# Shaping a minibinder for a clostridial recombinase

The target is a *Clostridium* protein containing a resolvase/invertase-type recombinase catalytic domain. Its binding site spans several helices and neighboring loops, mixing aromatic, aliphatic and charged side chains.

Target sequence: MQIKEKVKGKDLAIYLRKERLNEDLINNGVGRLGWLKFEVESATPINEIYIDEVNETKDLDMMINNIIRANIEVLLIWSIEDIETNKLFELIQACINSDTRIVSFCEADCFIENIKNYVRYYTKKLSNR

The binder has 63 residues, forming two helices joined by a loop.

Starting sequence: SEEEEEEEEASRAAIARVDATLAGVDDDDENLEEIVLRALKRAMRELRDAKLRILARRRRRRR

Predicted complex (target, then binder):
Amino acid sequence: MQIKEKVKGKDLAIYLRKERLNEDLINNGVGRLGWLKFEVESATPINEIYIDEVNETKDLDMMINNIIRANIEVLLIWSIEDIETNKLFELIQACINSDTRIVSFCEADCFIENIKNYVRYYTKKLSNR
Amino acid sequence: SEEEEEEEEASRAAIARVDATLAGVDDDDENLEEIVLRALKRAMRELRDAKLRILARRRRRRR
Repeated sequence: MQIKEKVKGKDLAIYLRKERLNEDLINNGVGRLGWLKFEVESATPINEIYIDEVNETKDLDMMINNIIRANIEVLLIWSIEDIETNKLFELIQACINSDTRIVSFCEADCFIENIKNYVRYYTKKLSNR
Repeated sequence: SEEEEEEEEASRAAIARVDATLAGVDDDDENLEEIVLRALKRAMRELRDAKLRILARRRRRRR
């Protein structure tokens, strides 16, 4: 199933984190953001674009708050690896609670679903300690 | 397609490696969250690399 079909008609946000200080995310349509925009085409307007610099999480935190407020139906990312490691459980739990679908360019849907299952399982285990 | 099958197989292999890693971990380990996150991060890197290889092959074929 193509990305455009997964996001069609949904309130869409994009999240990226730069991999290096001078990364050109547009790069005449072949940077990571340009590529994601190409995959979306005209299936839906892109409502929000969140971009963090290397080693920062400011936009990630703002996005998580918007997910909690149920303002985002689909989150489109390049790779789950862009998510700061110590924020991954928080993000996935927010998406589960708000029924926000995560769509990744790099990871297949089955991998994303397994991540959700790991987060459900270990969140319960950690809270019961 | 062959590329979709390759991506799904890579995903299943990555999931199997995460499961194998976590099977040896005590649920009472005080570092449990860190261990889980590291296993997932390794899997994510593998899948990203696999996707980039697929895209590189696609570009070479068009030349």

Every structure and outcome here comes from prediction, and none has been measured. Each design is compared with the best so far, the working design, and replacements carry forward only where stated.

## 1. M44R

Problem: Which is predicted to bind more tightly, M44R or the working design?

Solution: The working design. Met44, in the binder's second helix, packs against the target's Ile80, Glu81 and Phe111. With arginine, the model cannot place the binder confidently. Burying a charge in this largely hydrophobic spot is probably costly.

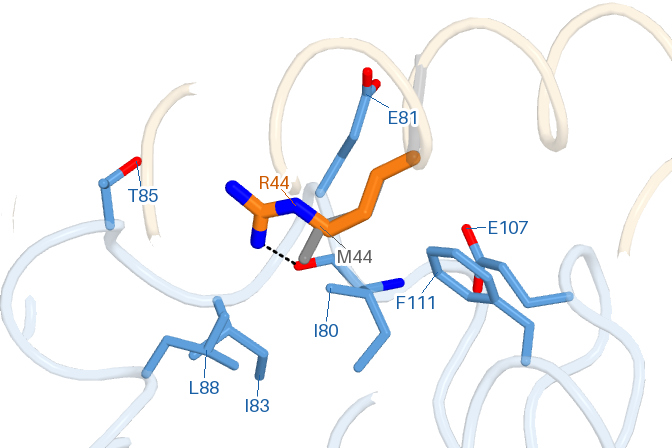
M44R near the target's Ile80, Glu81 and Phe111, with the old side chain gray, the new one orange and target residues blue. Here and below, any dashes link polar atoms that lie close in one sampled model; the description keeps to bonds found in a majority of the models.

## 2. R48L

Problem: What is the predicted binding outcome of R48L?

Solution: No meaningful shift. The binder's Arg48 forms salt bridges with the target's Glu19 and Glu81 but also sits near its positive Arg32. Leucine gives up both attraction and repulsion while packing against target Glu81 and Cys106, so the changes may cancel.

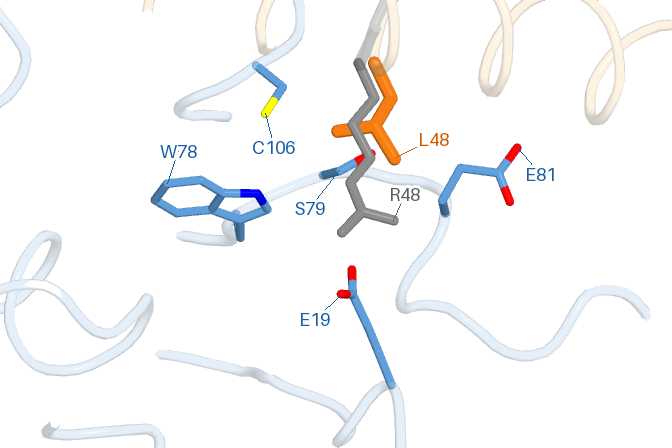
R48L near the target's Glu19, Glu81 and Cys106.

## 3. A14I

Problem: For modelled binding, is A14I an upgrade or a downgrade?

Solution: A downgrade. Ala14, in the binder's first helix, only grazes the target's Phe111. Isoleucine leaves the complex uncertain, perhaps because there is no room for a branched side chain.

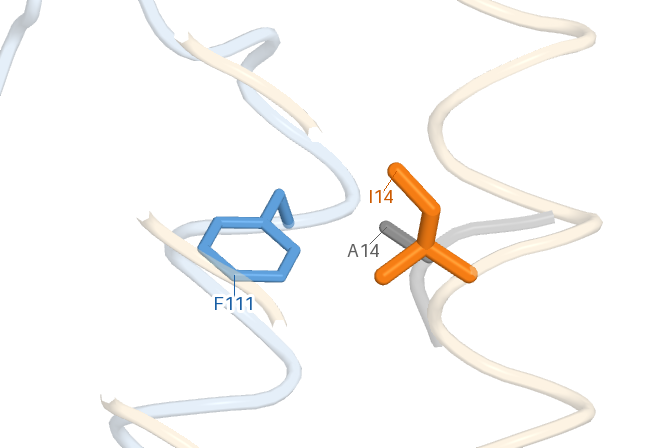
A14I beside the target's Phe111.

## 4. D28T

Problem: Does D28T or the working design bind more tightly in the model?

Solution: Neither; they look equivalent. Aspartate and threonine in the binder's loop both just brush the target's Arg129, so this charge seems dispensable.

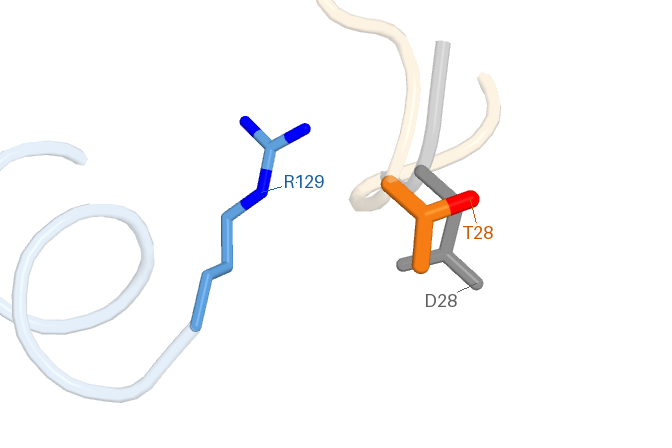
D28T beside the target's Arg129.

## 5. E30L

Problem: What does E30L do to predicted binding?

Solution: Little changes. Like glutamate, leucine at this loop position hardly reaches the target's Arg129, apparently finding no useful hydrophobic surface.

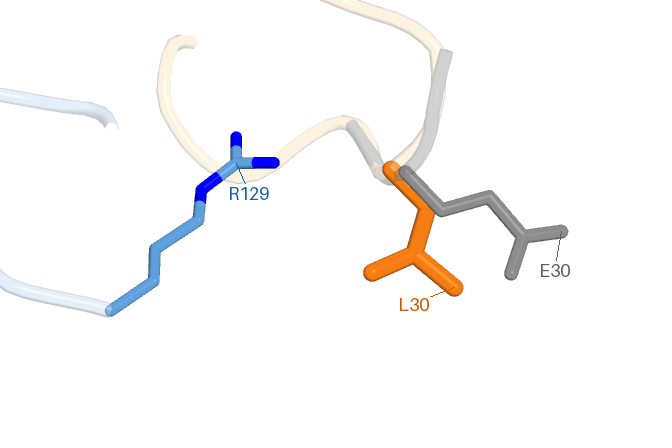
E30L beside the target's Arg129.

## 6. L22Y + D27S

Problem: Is L22Y + D27S a predicted upgrade or downgrade?

Solution: A downgrade. The binder's Leu22 rests on the target's Tyr118 and Tyr122, while its Asp27 hydrogen-bonds to target Tyr121 and pairs with Lys125. After both replacements, no reliable arrangement emerges. Crowding or the lost salt bridge could be responsible, but this design cannot separate them.

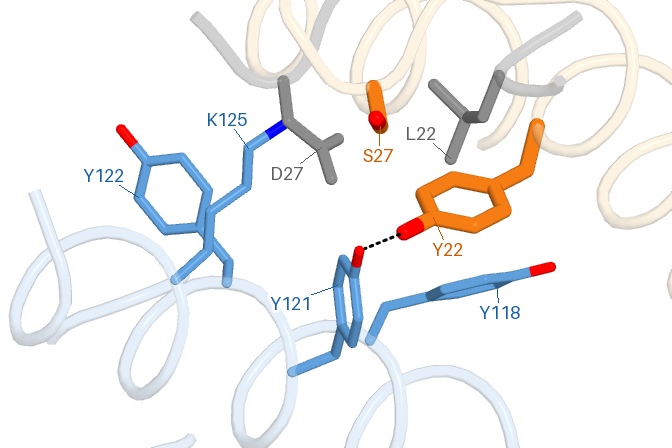
L22Y + D27S near the target's Tyr118, Tyr121, Tyr122 and Lys125.

## 7. E30D

Problem: Which should bind more tightly by prediction, E30D or the working design?

Solution: They look equivalent. The shorter aspartate gains a salt bridge with the target's Arg129. Such pairs often add little when exposed to water, which may be why all three residues seen at this position fare alike.

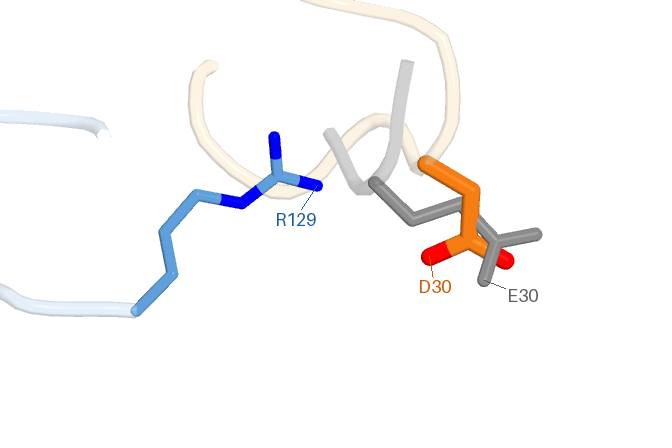
E30D beside the target's Arg129.

## 8. V18I

Problem: What is the computed binding outcome of V18I?

Solution: An improvement. Val18, in the binder's first helix, packs on the target's Tyr118. Isoleucine keeps that contact and reaches target Phe111, its extra carbon plausibly filling space between the rings. V18I joins the working design.

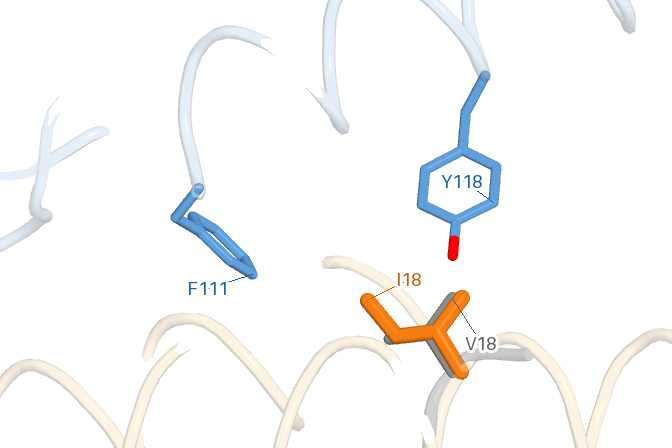
V18I with the target's Phe111 and Tyr118.

## 9. L52Y

Problem: For predicted binding, is L52Y a step up or down?

Solution: A step up. Leu52, in the binder's second helix, scarcely meets the target's Trp78. Tyrosine both packs against it and hydrogen-bonds to it, suggesting that a ring with a polar tip suits this spot. L52Y is kept.

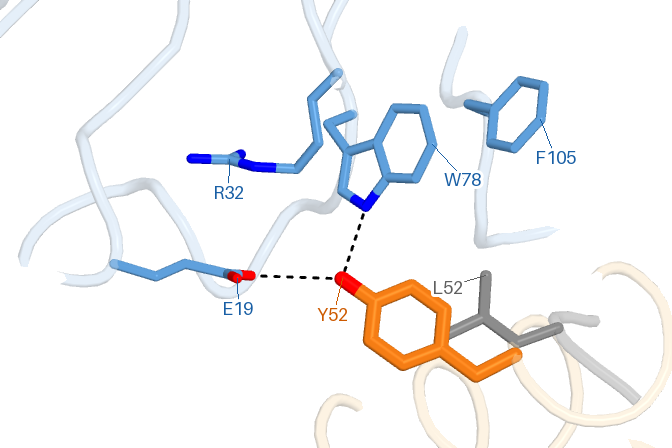
L52Y near the target's Glu19 and Trp78.

## 10. D19N

Problem: Which has the tighter modelled binding, D19N or the working design?

Solution: The working design. Both residues hydrogen-bond from the binder's first helix to the target's Tyr118, so the contacts leave the loss unexplained. A charged carboxylate may simply accept that bond better than a neutral amide.

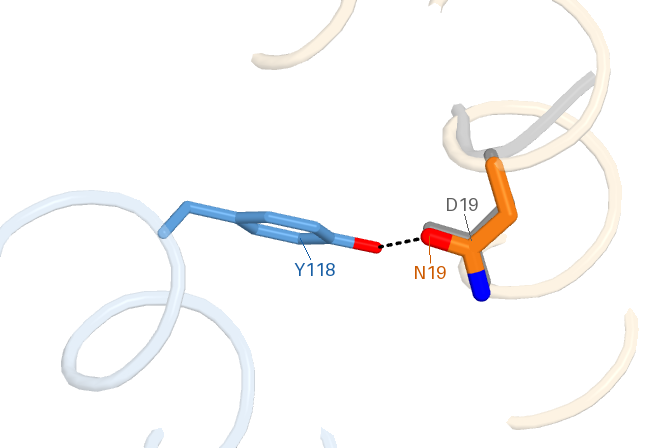
D19N beside the target's Tyr118.

## 11. L55Y

Problem: What is the expected effect of L55Y on binding?

Solution: A reduction. Tyrosine, like the binder's Leu55, packs on the target's Trp35 and Phe105. New contacts appear toward the binder's tail, but its Leu47 loses touch with target Glu107. The larger ring may shift the second helix.

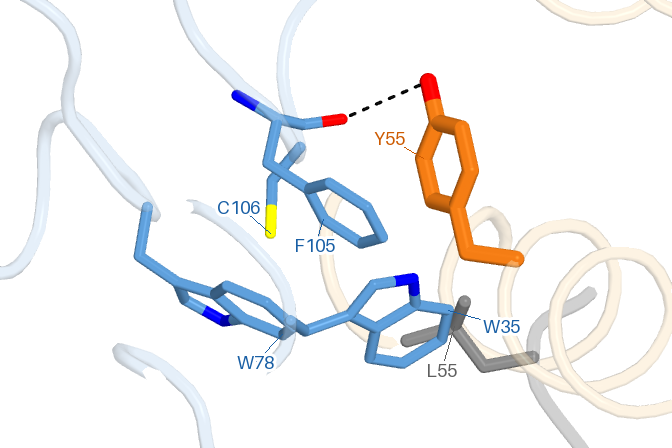
L55Y with the target's Trp35 and Phe105.

## 12. L55D

Problem: In the model, is L55D an upgrade or a downgrade for binding?

Solution: A large downgrade. Aspartate still touches the target's Phe105 but loses Trp35, and the binder's Leu47 again leaves target Glu107. A short, charged group is poor cover for aromatic rings. Taken with tyrosine, this suggests that both size and hydrophobicity matter here.

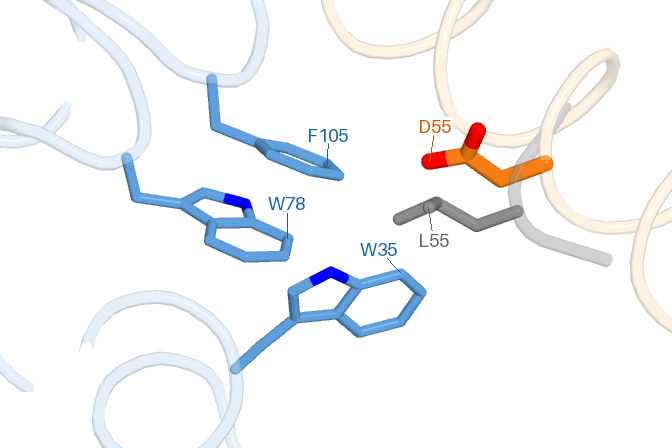
L55D near the target's Trp35 and Phe105.

## 13. E7K

Problem: Does the prediction favor E7K or the working design for binding?

Solution: The working design. Glu7, early in the binder's first helix, only skims the target's Ala108. Lysine packs along target Cys106 to Ala108 and hydrogen-bonds to the backbone of Ser104 and Phe105. However, the binder's Lys51 loses its own bond to that Phe105 backbone, so the new contacts may come at the expense of established ones.

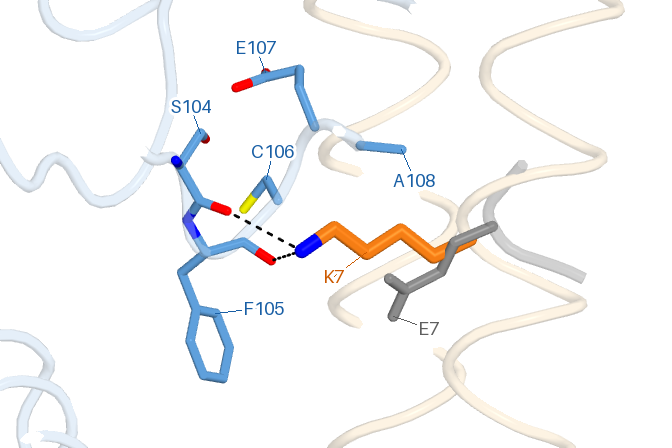
E7K along the target's Ser104 to Ala108.

## 14. M44F

Problem: What is the predicted binding outcome of M44F?

Solution: A large improvement. Phenylalanine retains methionine's contacts with the target's Ile80, Glu81 and Phe111 and adds Leu88 and Ile115. A few contacts elsewhere lapse, including that of binder Ile18 with target Phe111. Unlike arginine, the nonpolar ring appears to fill a hydrophobic pocket well. M44F is carried forward.

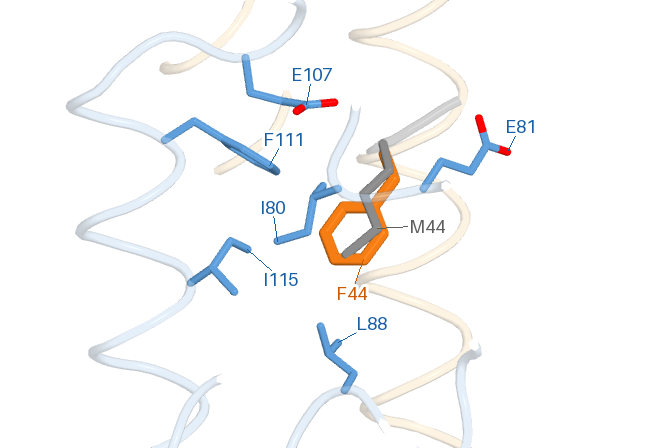
M44F among the target's Ile80, Leu88, Phe111 and Ile115.

## 15. E4F

Problem: For computed binding, is E4F an upgrade or a downgrade?

Solution: Neither; a sideways move. The binder's Glu4 hydrogen-bonds to the backbone of the target's Met1, whereas phenylalanine finds no lasting partner. A bond to a presumably mobile chain end may be worth little.

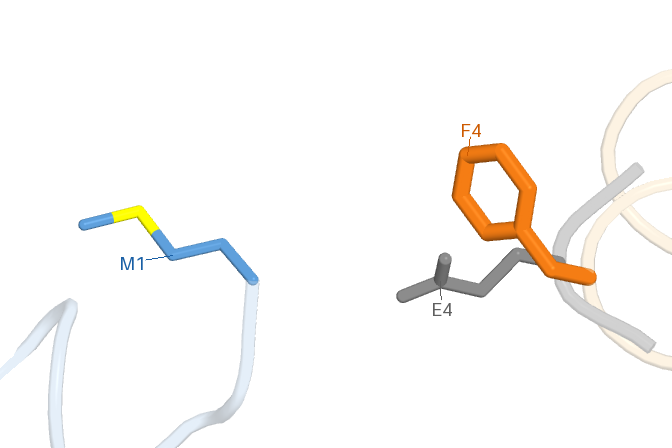
E4F near the target's Met1.

## 16. I15Q

Problem: Which is expected to bind more tightly, I15Q or the working design?

Solution: The working design. Ile15, in the binder's first helix, packs on the target's Phe111 and Asn114. Glutamine adds a hydrogen bond to Asn114 but abandons Phe111. The hydrophobic contact seems the more valuable.

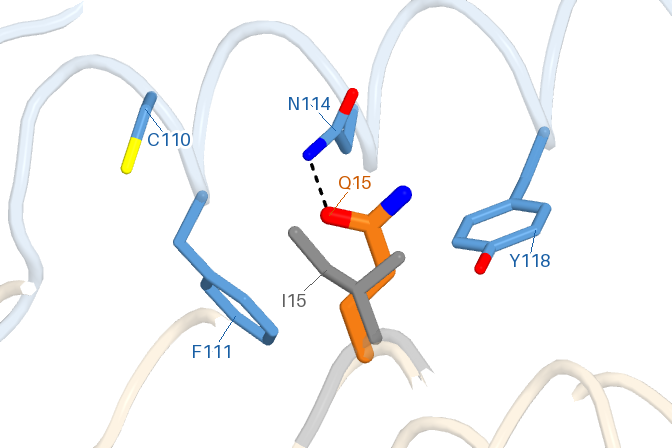
I15Q with the target's Phe111 and Asn114.

## 17. S11F

Problem: How does S11F affect modelled binding?

Solution: It brings a large reduction. The binder's Ser11 lightly touches the target's Ala108, Cys110 and Phe111. With phenylalanine, the binder's placement becomes doubtful, probably because the ring cannot fit where the surfaces approach closely.

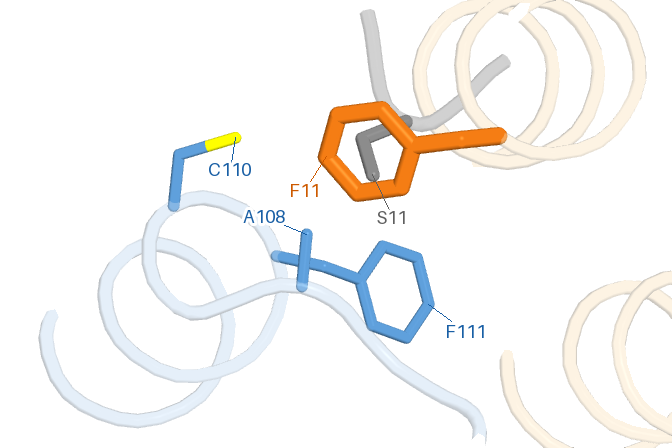
S11F near the target's Ala108, Cys110 and Phe111.

## 18. E7M + R62A

Problem: For predicted binding, is E7M + R62A an upgrade or a downgrade?

Solution: An upgrade. The binder's Glu7 by now has no steady partner, and methionine only brushes the target's Cys106 and Ala108. Neither arginine nor alanine at binder position 62 holds a target contact. These faint changes do not explain the gain, and neither replacement can be credited alone. Both are kept.

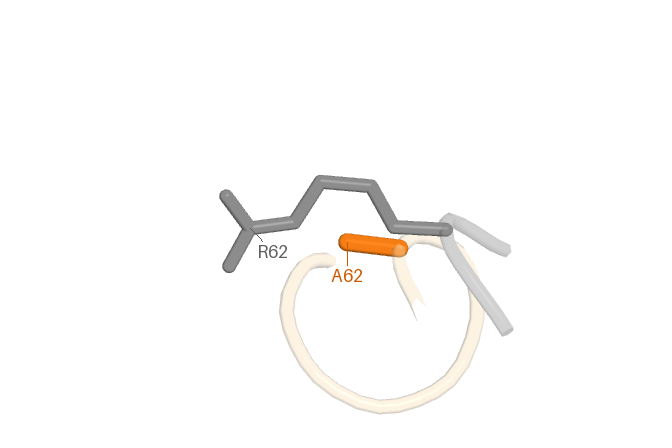
R62A, with no target residue close enough to be drawn.

## What this target wants

The best design is E7M + V18I + M44F + L52Y + R62A. It is predicted to bind far better than the start, with a confidently modelled interface.

Final sequence: SEEEEEMEEASRAAIARIDATLAGVDDDDENLEEIVLRALKRAFRELRDAKYRILARRRRRAR

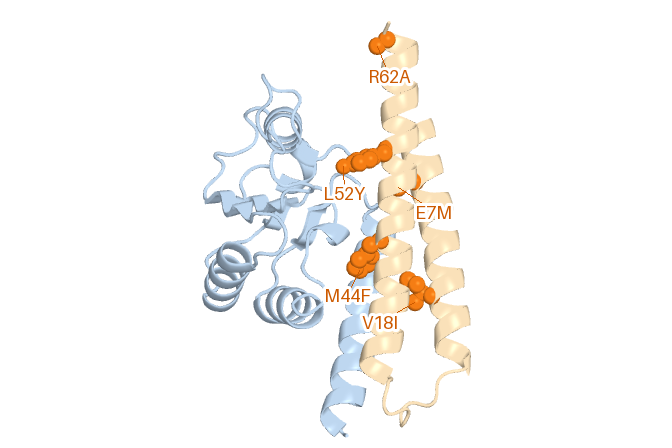
The final complex, with the target pale blue, the binder pale orange and side chains that differ from the start as orange spheres.

The predictions favor a well-fitted hydrophobic center: the binder's Phe44 among the target's Ile80, Leu88, Phe111 and Ile115, supported by binder Ile15 on target Phe111 and binder Ile18 on target Tyr118. Farther along, they favor the binder's Tyr52 against target Trp78, where it finally also hydrogen-bonds to target Glu19, and binder Leu55 against target Trp35 and Phe105.

They also favor keeping the binder's Asp19, Leu22 and Asp27 by the target's tyrosines, though the last two are tested only together. Binder positions 4, 28, 30 and 48 tolerate the replacements tried.

The predictions disfavor bulk at binder positions 11 and 14, lysine at 7, glutamine at 15, arginine at 44, and tyrosine or aspartate at 55. Here, a side chain's fit appears to matter more than an extra polar contact.